# Side-chain swaps in a minibinder against a Chitinophagaceae HMA domain-containing protein

Target sequence: MKVRHIVCYIMASIAILCCYSCKKTDANREDEIIATGIKEIKLPQQYNWLVVLPGLGCRGCIQEAEAFMKTYVEKPNIMFVLTKVQSMKILEQKVGKTLHDRQNVYIDKQGYFDIPTNNTIYPCIVQLDNGKPVQHQFQSPANGQAFQLLKTKIE

Starting binder sequence: GERIIRRILRRLKRILMRIYRILMRRMRRIMRRMRRLKRIMERIMRKGDQTGEEDKRLHRLTKMYYKYKDEYHANAVLAILVVHHIKIIELLLA

Here is the predicted structure of the unmutated complex.
Amino acid sequence: MKVRHIVCYIMASIAILCCYSCKKTDANREDEIIATGIKEIKLPQQYNWLVVLPGLGCRGCIQEAEAFMKTYVEKPNIMFVLTKVQSMKILEQKVGKTLHDRQNVYIDKQGYFDIPTNNTIYPCIVQLDNGKPVQHQFQSPANGQAFQLLKTKIE
Amino acid sequence: GERIIRRILRRLKRILMRIYRILMRRMRRIMRRMRRLKRIMERIMRKGDQTGEEDKRLHRLTKMYYKYKDEYHANAVLAILVVHHIKIIELLLA
Repeated sequence: MKVRHIVCYIMASIAILCCYSCKKTDANREDEIIATGIKEIKLPQQYNWLVVLPGLGCRGCIQEAEAFMKTYVEKPNIMFVLTKVQSMKILEQKVGKTLHDRQNVYIDKQGYFDIPTNNTIYPCIVQLDNGKPVQHQFQSPANGQAFQLLKTKIE
Repeated sequence: GERIIRRILRRLKRILMRIYRILMRRMRRIMRRMRRLKRIMERIMRKGDQTGEEDKRLHRLTKMYYKYKDEYHANAVLAILVVHHIKIIELLLA
């Protein structure tokens, strides 16, 4: 009995060390969060792009995402996910359009798309292929052309 | 003998208990730093008139926050391992 318990604790210690040694990069964490969030919200497969817009973060970056949404919210192949929303009324005033009743706008109250990396303050553009994320990038000061590039791909 | 081995095991247990207390103190310190960073980040984000320089500061604070979060989790894993080894020693002493 004593030996069986000791072996179990040693095996548990080894398993914990193995799990810790599989530490993930920020990019891998972001990939997993995005893929999980897509499954949790049951994202329809018709979308080619997913745009995650945080309500709090880098103001200049968020303003670029809001301007993009104002122009392109009516595009049927782009899903807009709104995270950390402070006021839908204020956001709808900024955009000049209703957002809460659109099929291609998801209000992320559960925080599925709150990405826990140093990119959490930036809007995220996700390319989709048959409902699966292929790649993602953030609109940030170091990557300031992300939405401009997306514009060229959807027009 | 057995008496010597049991004395060594009890000393090891005391050392591991001290290590556990050190790890818990480190984790509390890290958490206080993270809470301070979070408050500063939230103040910047809710200002409504962030400059480009304030956006850069927000980036640095966010990076530091998640660096501390990783450190917190690393110390938590070590604390769990220490507890497991204390339990092994307790079984050997029983």

The target was an HMA domain-containing protein from Chitinophagaceae, or possibly one domain of it. The 94-residue binder began on an extended site. Its first helix, connecting loop and early second helix met the target loops around Leu56 to Gly60 and Pro116 to Tyr122. The rest of its second helix passed target Arg29 and followed a helical target surface from Tyr20 to Ile6.

Every structure and binding outcome described here was predicted by computation rather than measured. Each mutant was made from the running best and compared with it, and all swapped residues belonged to the binder.

## His59 to Glu

His59, in the second helix, formed a hydrogen bond to target Tyr122. With Glu in its place, the mutant ranked better and became the running best. Glu59 kept that bond, and binder His84 gained one to target Ser13. A carboxylate may be the better acceptor for the tyrosine hydroxyl.

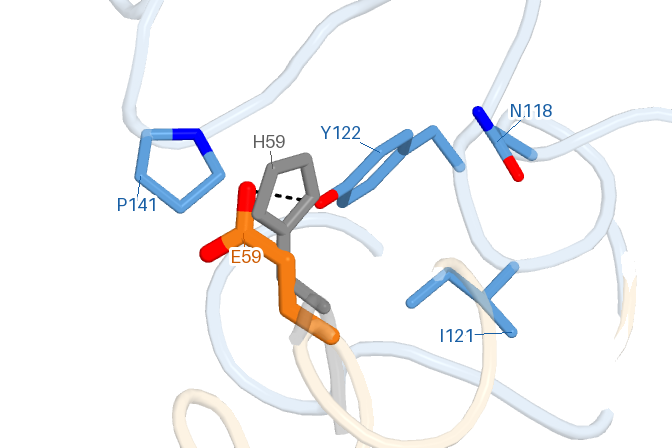
His59 to Glu beside target Tyr122 and Pro141, with the old side chain gray, the new one orange and target residues blue. These views use one predicted model apiece and draw its polar contacts as dashes; the text goes by what most predictions agree on, which may be fewer bonds.

## Leu58 to Phe and Leu91 to His

Leu58 rested against target Gly57 and Ile121, and Leu91 against target Tyr9. Swapping them for Phe and His, respectively, greatly reduced predicted binding, and neither was kept. The binder could no longer be placed reliably. A phenyl ring may be too bulky between the target loops, although its effect was not separated from that of His91.

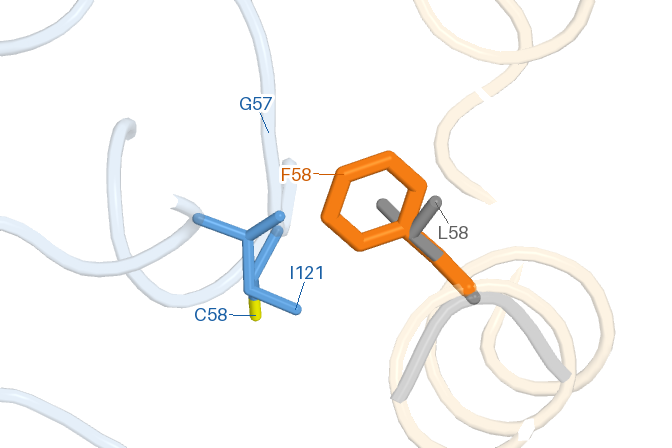
Leu58 to Phe, overlaid on the earlier pose, with target Gly57, Cys58 and Ile121.

## Val77 to Ile

Val77, which lay against target Tyr20, was enlarged to Ile. Predicted binding was essentially unchanged, so Val stayed. Ile77 met the same ring, and its extra carbon apparently added little. Binder His84 lost its bond to target Ser13, suggesting that this bond mattered little.

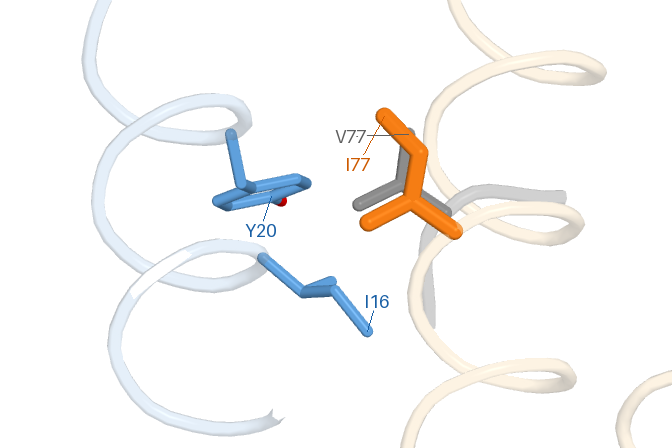
Val77 to Ile beside target Ile16 and Tyr20.

## Tyr66 to Ser

Tyr66 covered target Pro116, Thr117 and Thr120. The Ser mutant ranked worse and was dropped. Ser66 formed a hydrogen bond to target Asn118, which probably could not replace the ring's broad packing. Binder Lys69 also came near target Arg29, a potentially repulsive pairing.

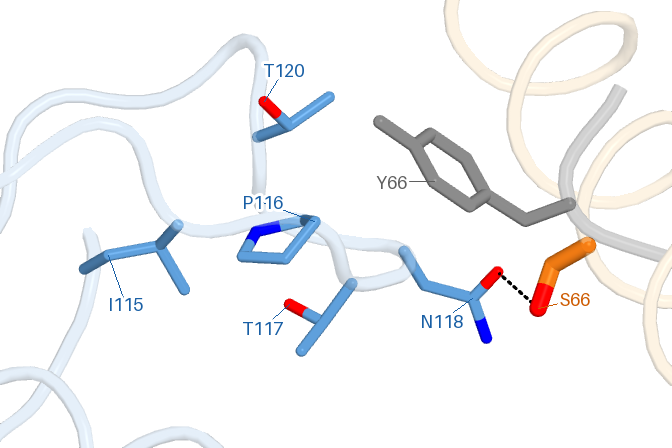
Tyr66 to Ser beside target Pro116, Thr117, Asn118 and Thr120.

## Leu91 to Ala

Leu91, in contact with target Tyr9, was trimmed to Ala. The ranking hardly moved, and Leu was retained. Ala91 only grazed the tyrosine, while binder Gly48 gained a backbone hydrogen bond to target Arg59 and binder Asp70 a salt bridge to target Lys23. Either the leucine contributed little or these gains offset its loss.

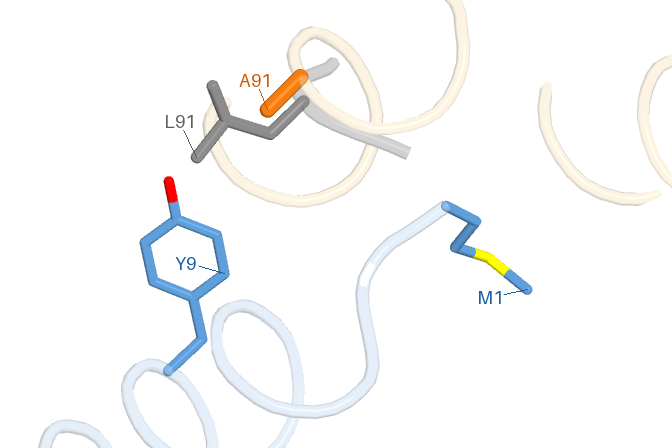
Leu91 to Ala with target Met1 and Tyr9.

## Thr62 to Tyr and Ile88 to Trp

Thr62 touched target Asn118, and Ile88 touched target Tyr9. With Tyr and Trp at these positions, predicted affinity decreased sharply, and the pair was discarded. Tyr62 reached target Asn118, Thr120 and Ile121, and Trp88 met target His5 and Tyr9. Target Tyr9 gained binder His85 as a partner but lost Leu91. The added contacts did not explain the decrease; one or both rings may have disturbed the seating of the helix.

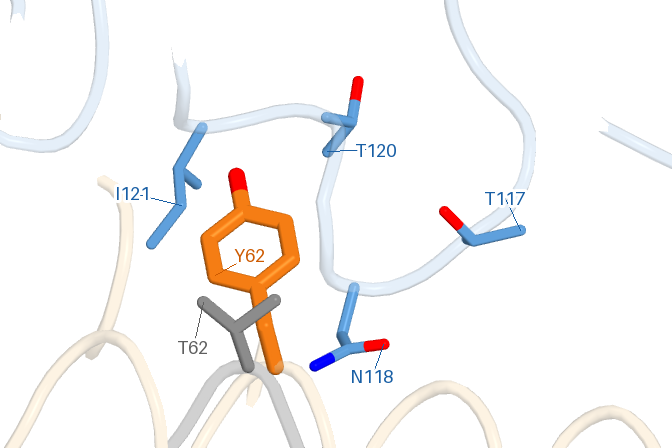
Thr62 to Tyr among target Thr117, Asn118, Thr120 and Ile121.

## Leu58 to Arg

Arg replaced Leu58, which sat against target Gly57 and Ile121. This mutant ranked far worse and was not carried forward. No dependable bound arrangement emerged. Together with the Phe-containing mutant, this suggested that the position suits a moderately sized aliphatic group, and that a long, charged one is hard to accommodate.

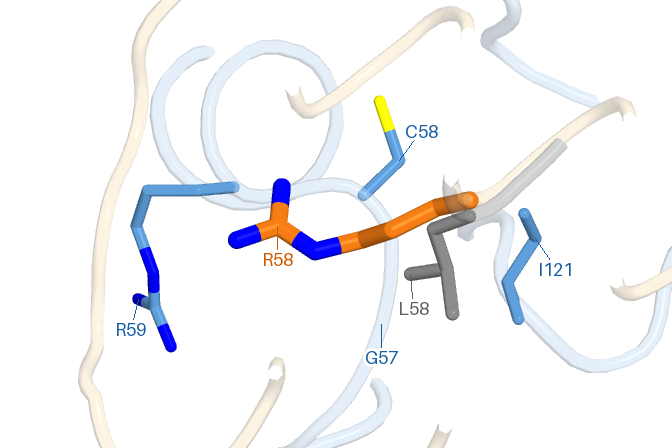
Leu58 to Arg, superimposed on the earlier pose, with target Gly57, Cys58, Arg59 and Ile121.

## Gln50 to Asp

Gln50, in the binder's loop, hydrogen-bonded to the backbone of target Gly57 and leaned on target Arg59. Predicted binding was reduced with Asp, so Gln remained. Asp50 gave up both contacts and bonded to target Gln63 instead. Being shorter and lacking an amide donor, it probably could not engage the backbone as Gln had.

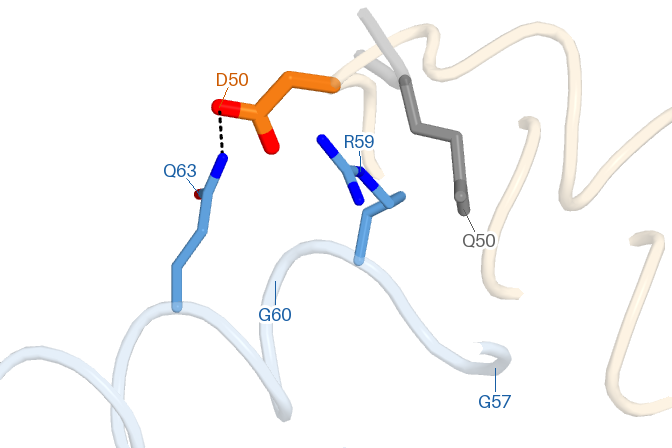
Gln50 to Asp with target Gly57, Arg59 and Gln63.

## Leu91 to Met

Leu91, a neighbor of target Tyr9, was swapped for the more flexible Met. The mutant ranked about level with the running best and did not replace it. Met91 touched target His5 as well as Tyr9. As with Ala, the result implied that this position was fairly indifferent to nonpolar side-chain size.

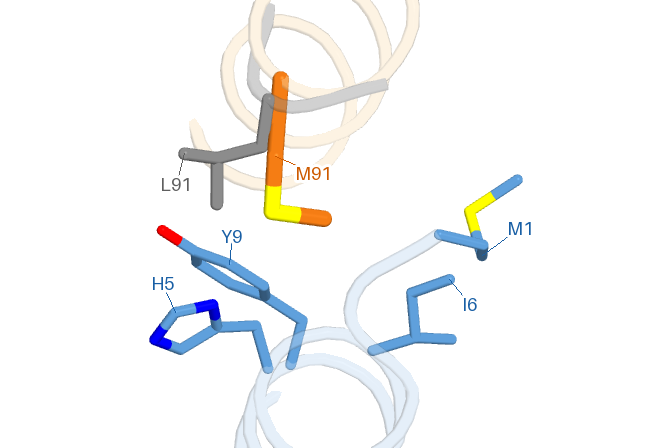
Leu91 to Met near target His5, Ile6 and Tyr9.

## Gln50 to Leu and Lys63 to His

Gln50, which engaged target Gly57 and Arg59, became Leu, while Lys63, which lay on target Asn118, became His. A large decrease in predicted affinity followed, and both swaps were dropped. The binder's placement was too uncertain to assign contacts. Leu cannot form the side-chain hydrogen bond that Gln made, a plausible cause, but His63 may also have contributed.

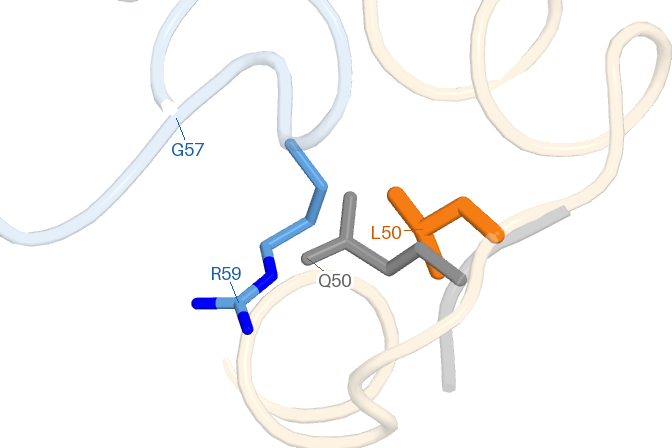
Gln50 to Leu beside target Gly57 and Arg59.

## Met45 to Ser

Met45, in the first helix, packed against target Leu56 and Gly57. Swapping it for Ser reduced predicted binding, and Met was kept. Ser45 still touched target Leu56 and hydrogen-bonded to the Gly57 backbone, while binder Gly48 gained a backbone bond to target Arg59. These polar gains seemingly counted for less than the larger nonpolar surface of Met.

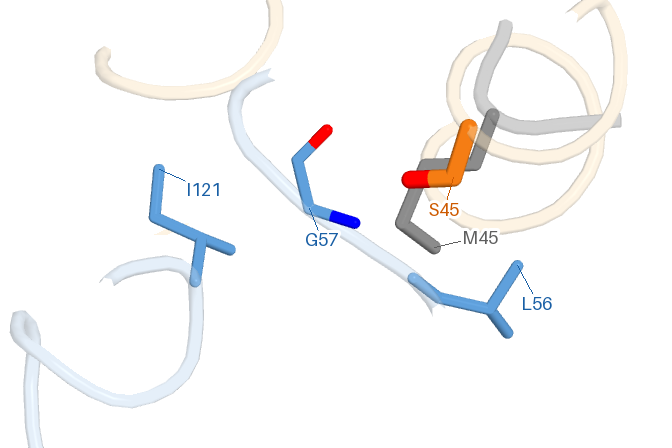
Met45 to Ser with target Leu56, Gly57 and Ile121.

## Ile88 to Leu

Ile88, resting on target Tyr9, was exchanged for its isomer Leu. Predicted affinity held about steady, leaving the running best as it was. Leu88 preserved the tyrosine contact, although binder Leu91 lost its own. The branching of this side chain appeared unimportant.

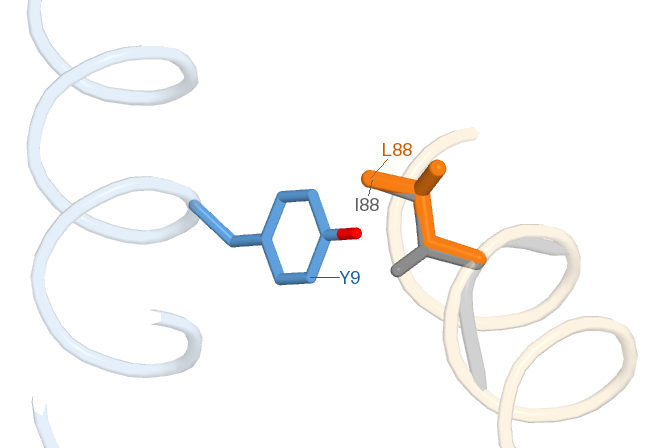
Ile88 to Leu beside target Tyr9, with the old binder overlaid on the new pose.

## Ile88 to Gln

Polar Gln was substituted for Ile88 at its contact with target Tyr9. The mutant ranked about the same and was not adopted. Gln88 had no lasting target partner, and binder Val77 and Leu91 lost their contacts with target Tyr20 and Tyr9, respectively. This packing along the target helix thus seemed to contribute little.

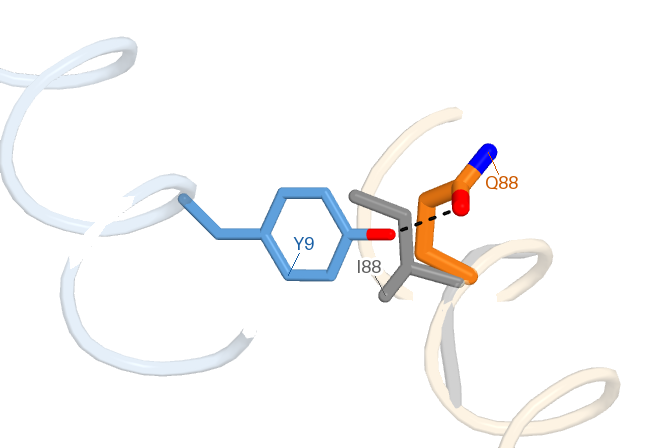
Ile88 to Gln near target Tyr9, with the old binder superimposed on the new pose.

## Leu92 to Met

Leu92, near the binder's C-terminus, touched target Ile6. Met left predicted binding essentially unchanged, so Leu stayed. Met92 met the same isoleucine, and either nonpolar chain presumably served at this edge of the site.

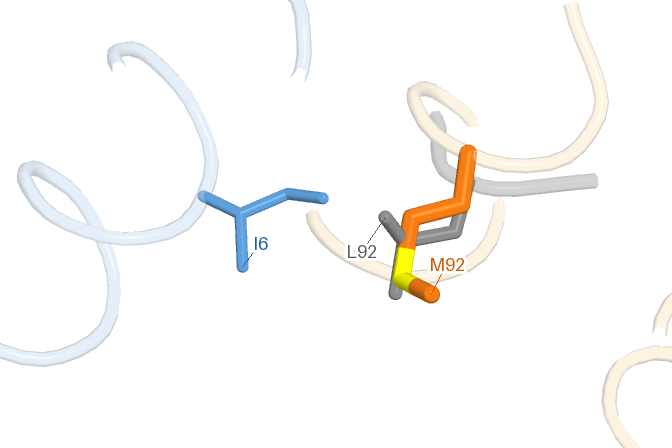
Leu92 to Met beside target Ile6.

## Ile5 to Leu and Gln50 to Ala

Ile5, in the first helix, had no persistent target contact, whereas Gln50 engaged target Gly57 and Arg59. The mutant carrying Leu5 and Ala50 ranked worse and was set aside. Leu5 likewise found no partner, and Ala50 kept the arginine contact but lost the backbone hydrogen bond. Binder Arg46 and Asp70 gained contacts with target Leu56 and Lys23, respectively. The missing bond was the likeliest cause, consistent with the other Gln50 mutants, though Ala50 was not tested alone.

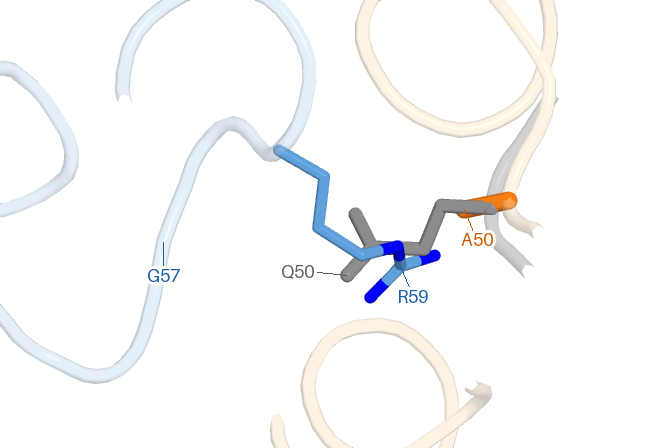
Gln50 to Ala with target Gly57 and Arg59.

## Asp55 to Thr and His85 to Leu

Asp55 lay against target Cys58 and Arg59 and hydrogen-bonded to the backbone of target Arg59 and Gly60. His85 only brushed target Ser13. With Thr55 and Leu85, predicted affinity increased, and this mutant became the running best. Thr55 made only glancing contact with target Cys58 and Pro141, as did Leu85 with target Ser13.

Elsewhere, binder Gln50 added a hydrogen bond to the target Arg59 backbone, and binder Glu59 and Leu78 gained packing against target Pro141 and Tyr20, respectively. Removing Asp55 may have freed that backbone for Gln50, and Leu may have favored the binder's helix, but neither swap could be credited alone.

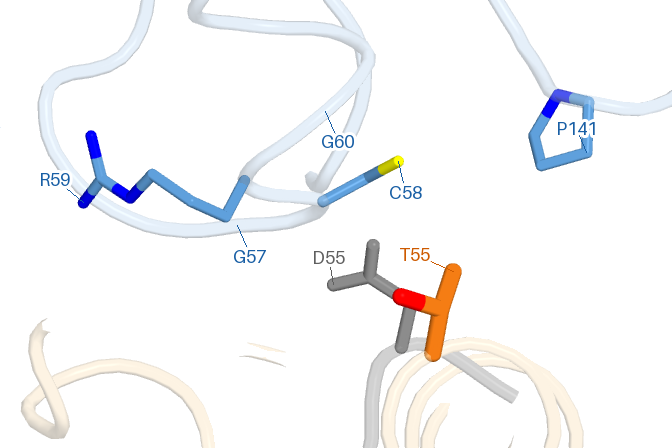
Asp55 to Thr with target Cys58, Arg59, Gly60 and Pro141.

## His59 to Glu, Asp55 to Thr and His85 to Leu combined

The best design overall carried these three swaps. It ranked far better than the starting binder, and its interface was predicted with confidence.

Final binder sequence: GERIIRRILRRLKRILMRIYRILMRRMRRIMRRMRRLKRIMERIMRKGDQTGEETKRLERLTKMYYKYKDEYHANAVLAILVVHLIKIIELLLA

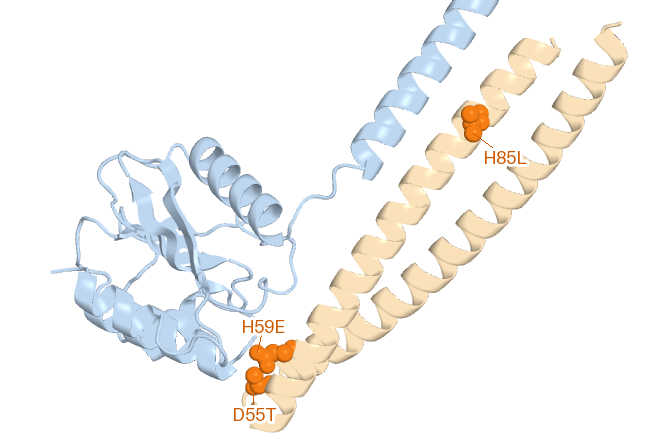
The whole final complex, with the target pale blue, the binder pale orange and the swapped side chains Thr55, Glu59 and Leu85 as orange spheres.

The predictions favored a close fit to the target's loops. That meant aliphatic Leu58 against target Gly57 and Ile121, the Gln50 amide bonded to the target backbone, nonpolar Met45 on target Leu56, and aromatic Tyr66 across the target's Pro116 loop. They also preferred acidic Glu59 facing target Tyr122, and Thr55 together with Leu85.

Along the target helix, binder positions 77, 88, 91 and 92 accepted similar nonpolar residues, and even Gln88 or Ala91, without predicted gain. The predictions disfavored shrinking Met45 or Tyr66 to Ser, replacing Gln50, and putting Arg at position 58. They also argued against added aromatic bulk, at least in the pairs Phe58 with His91 and Tyr62 with Trp88.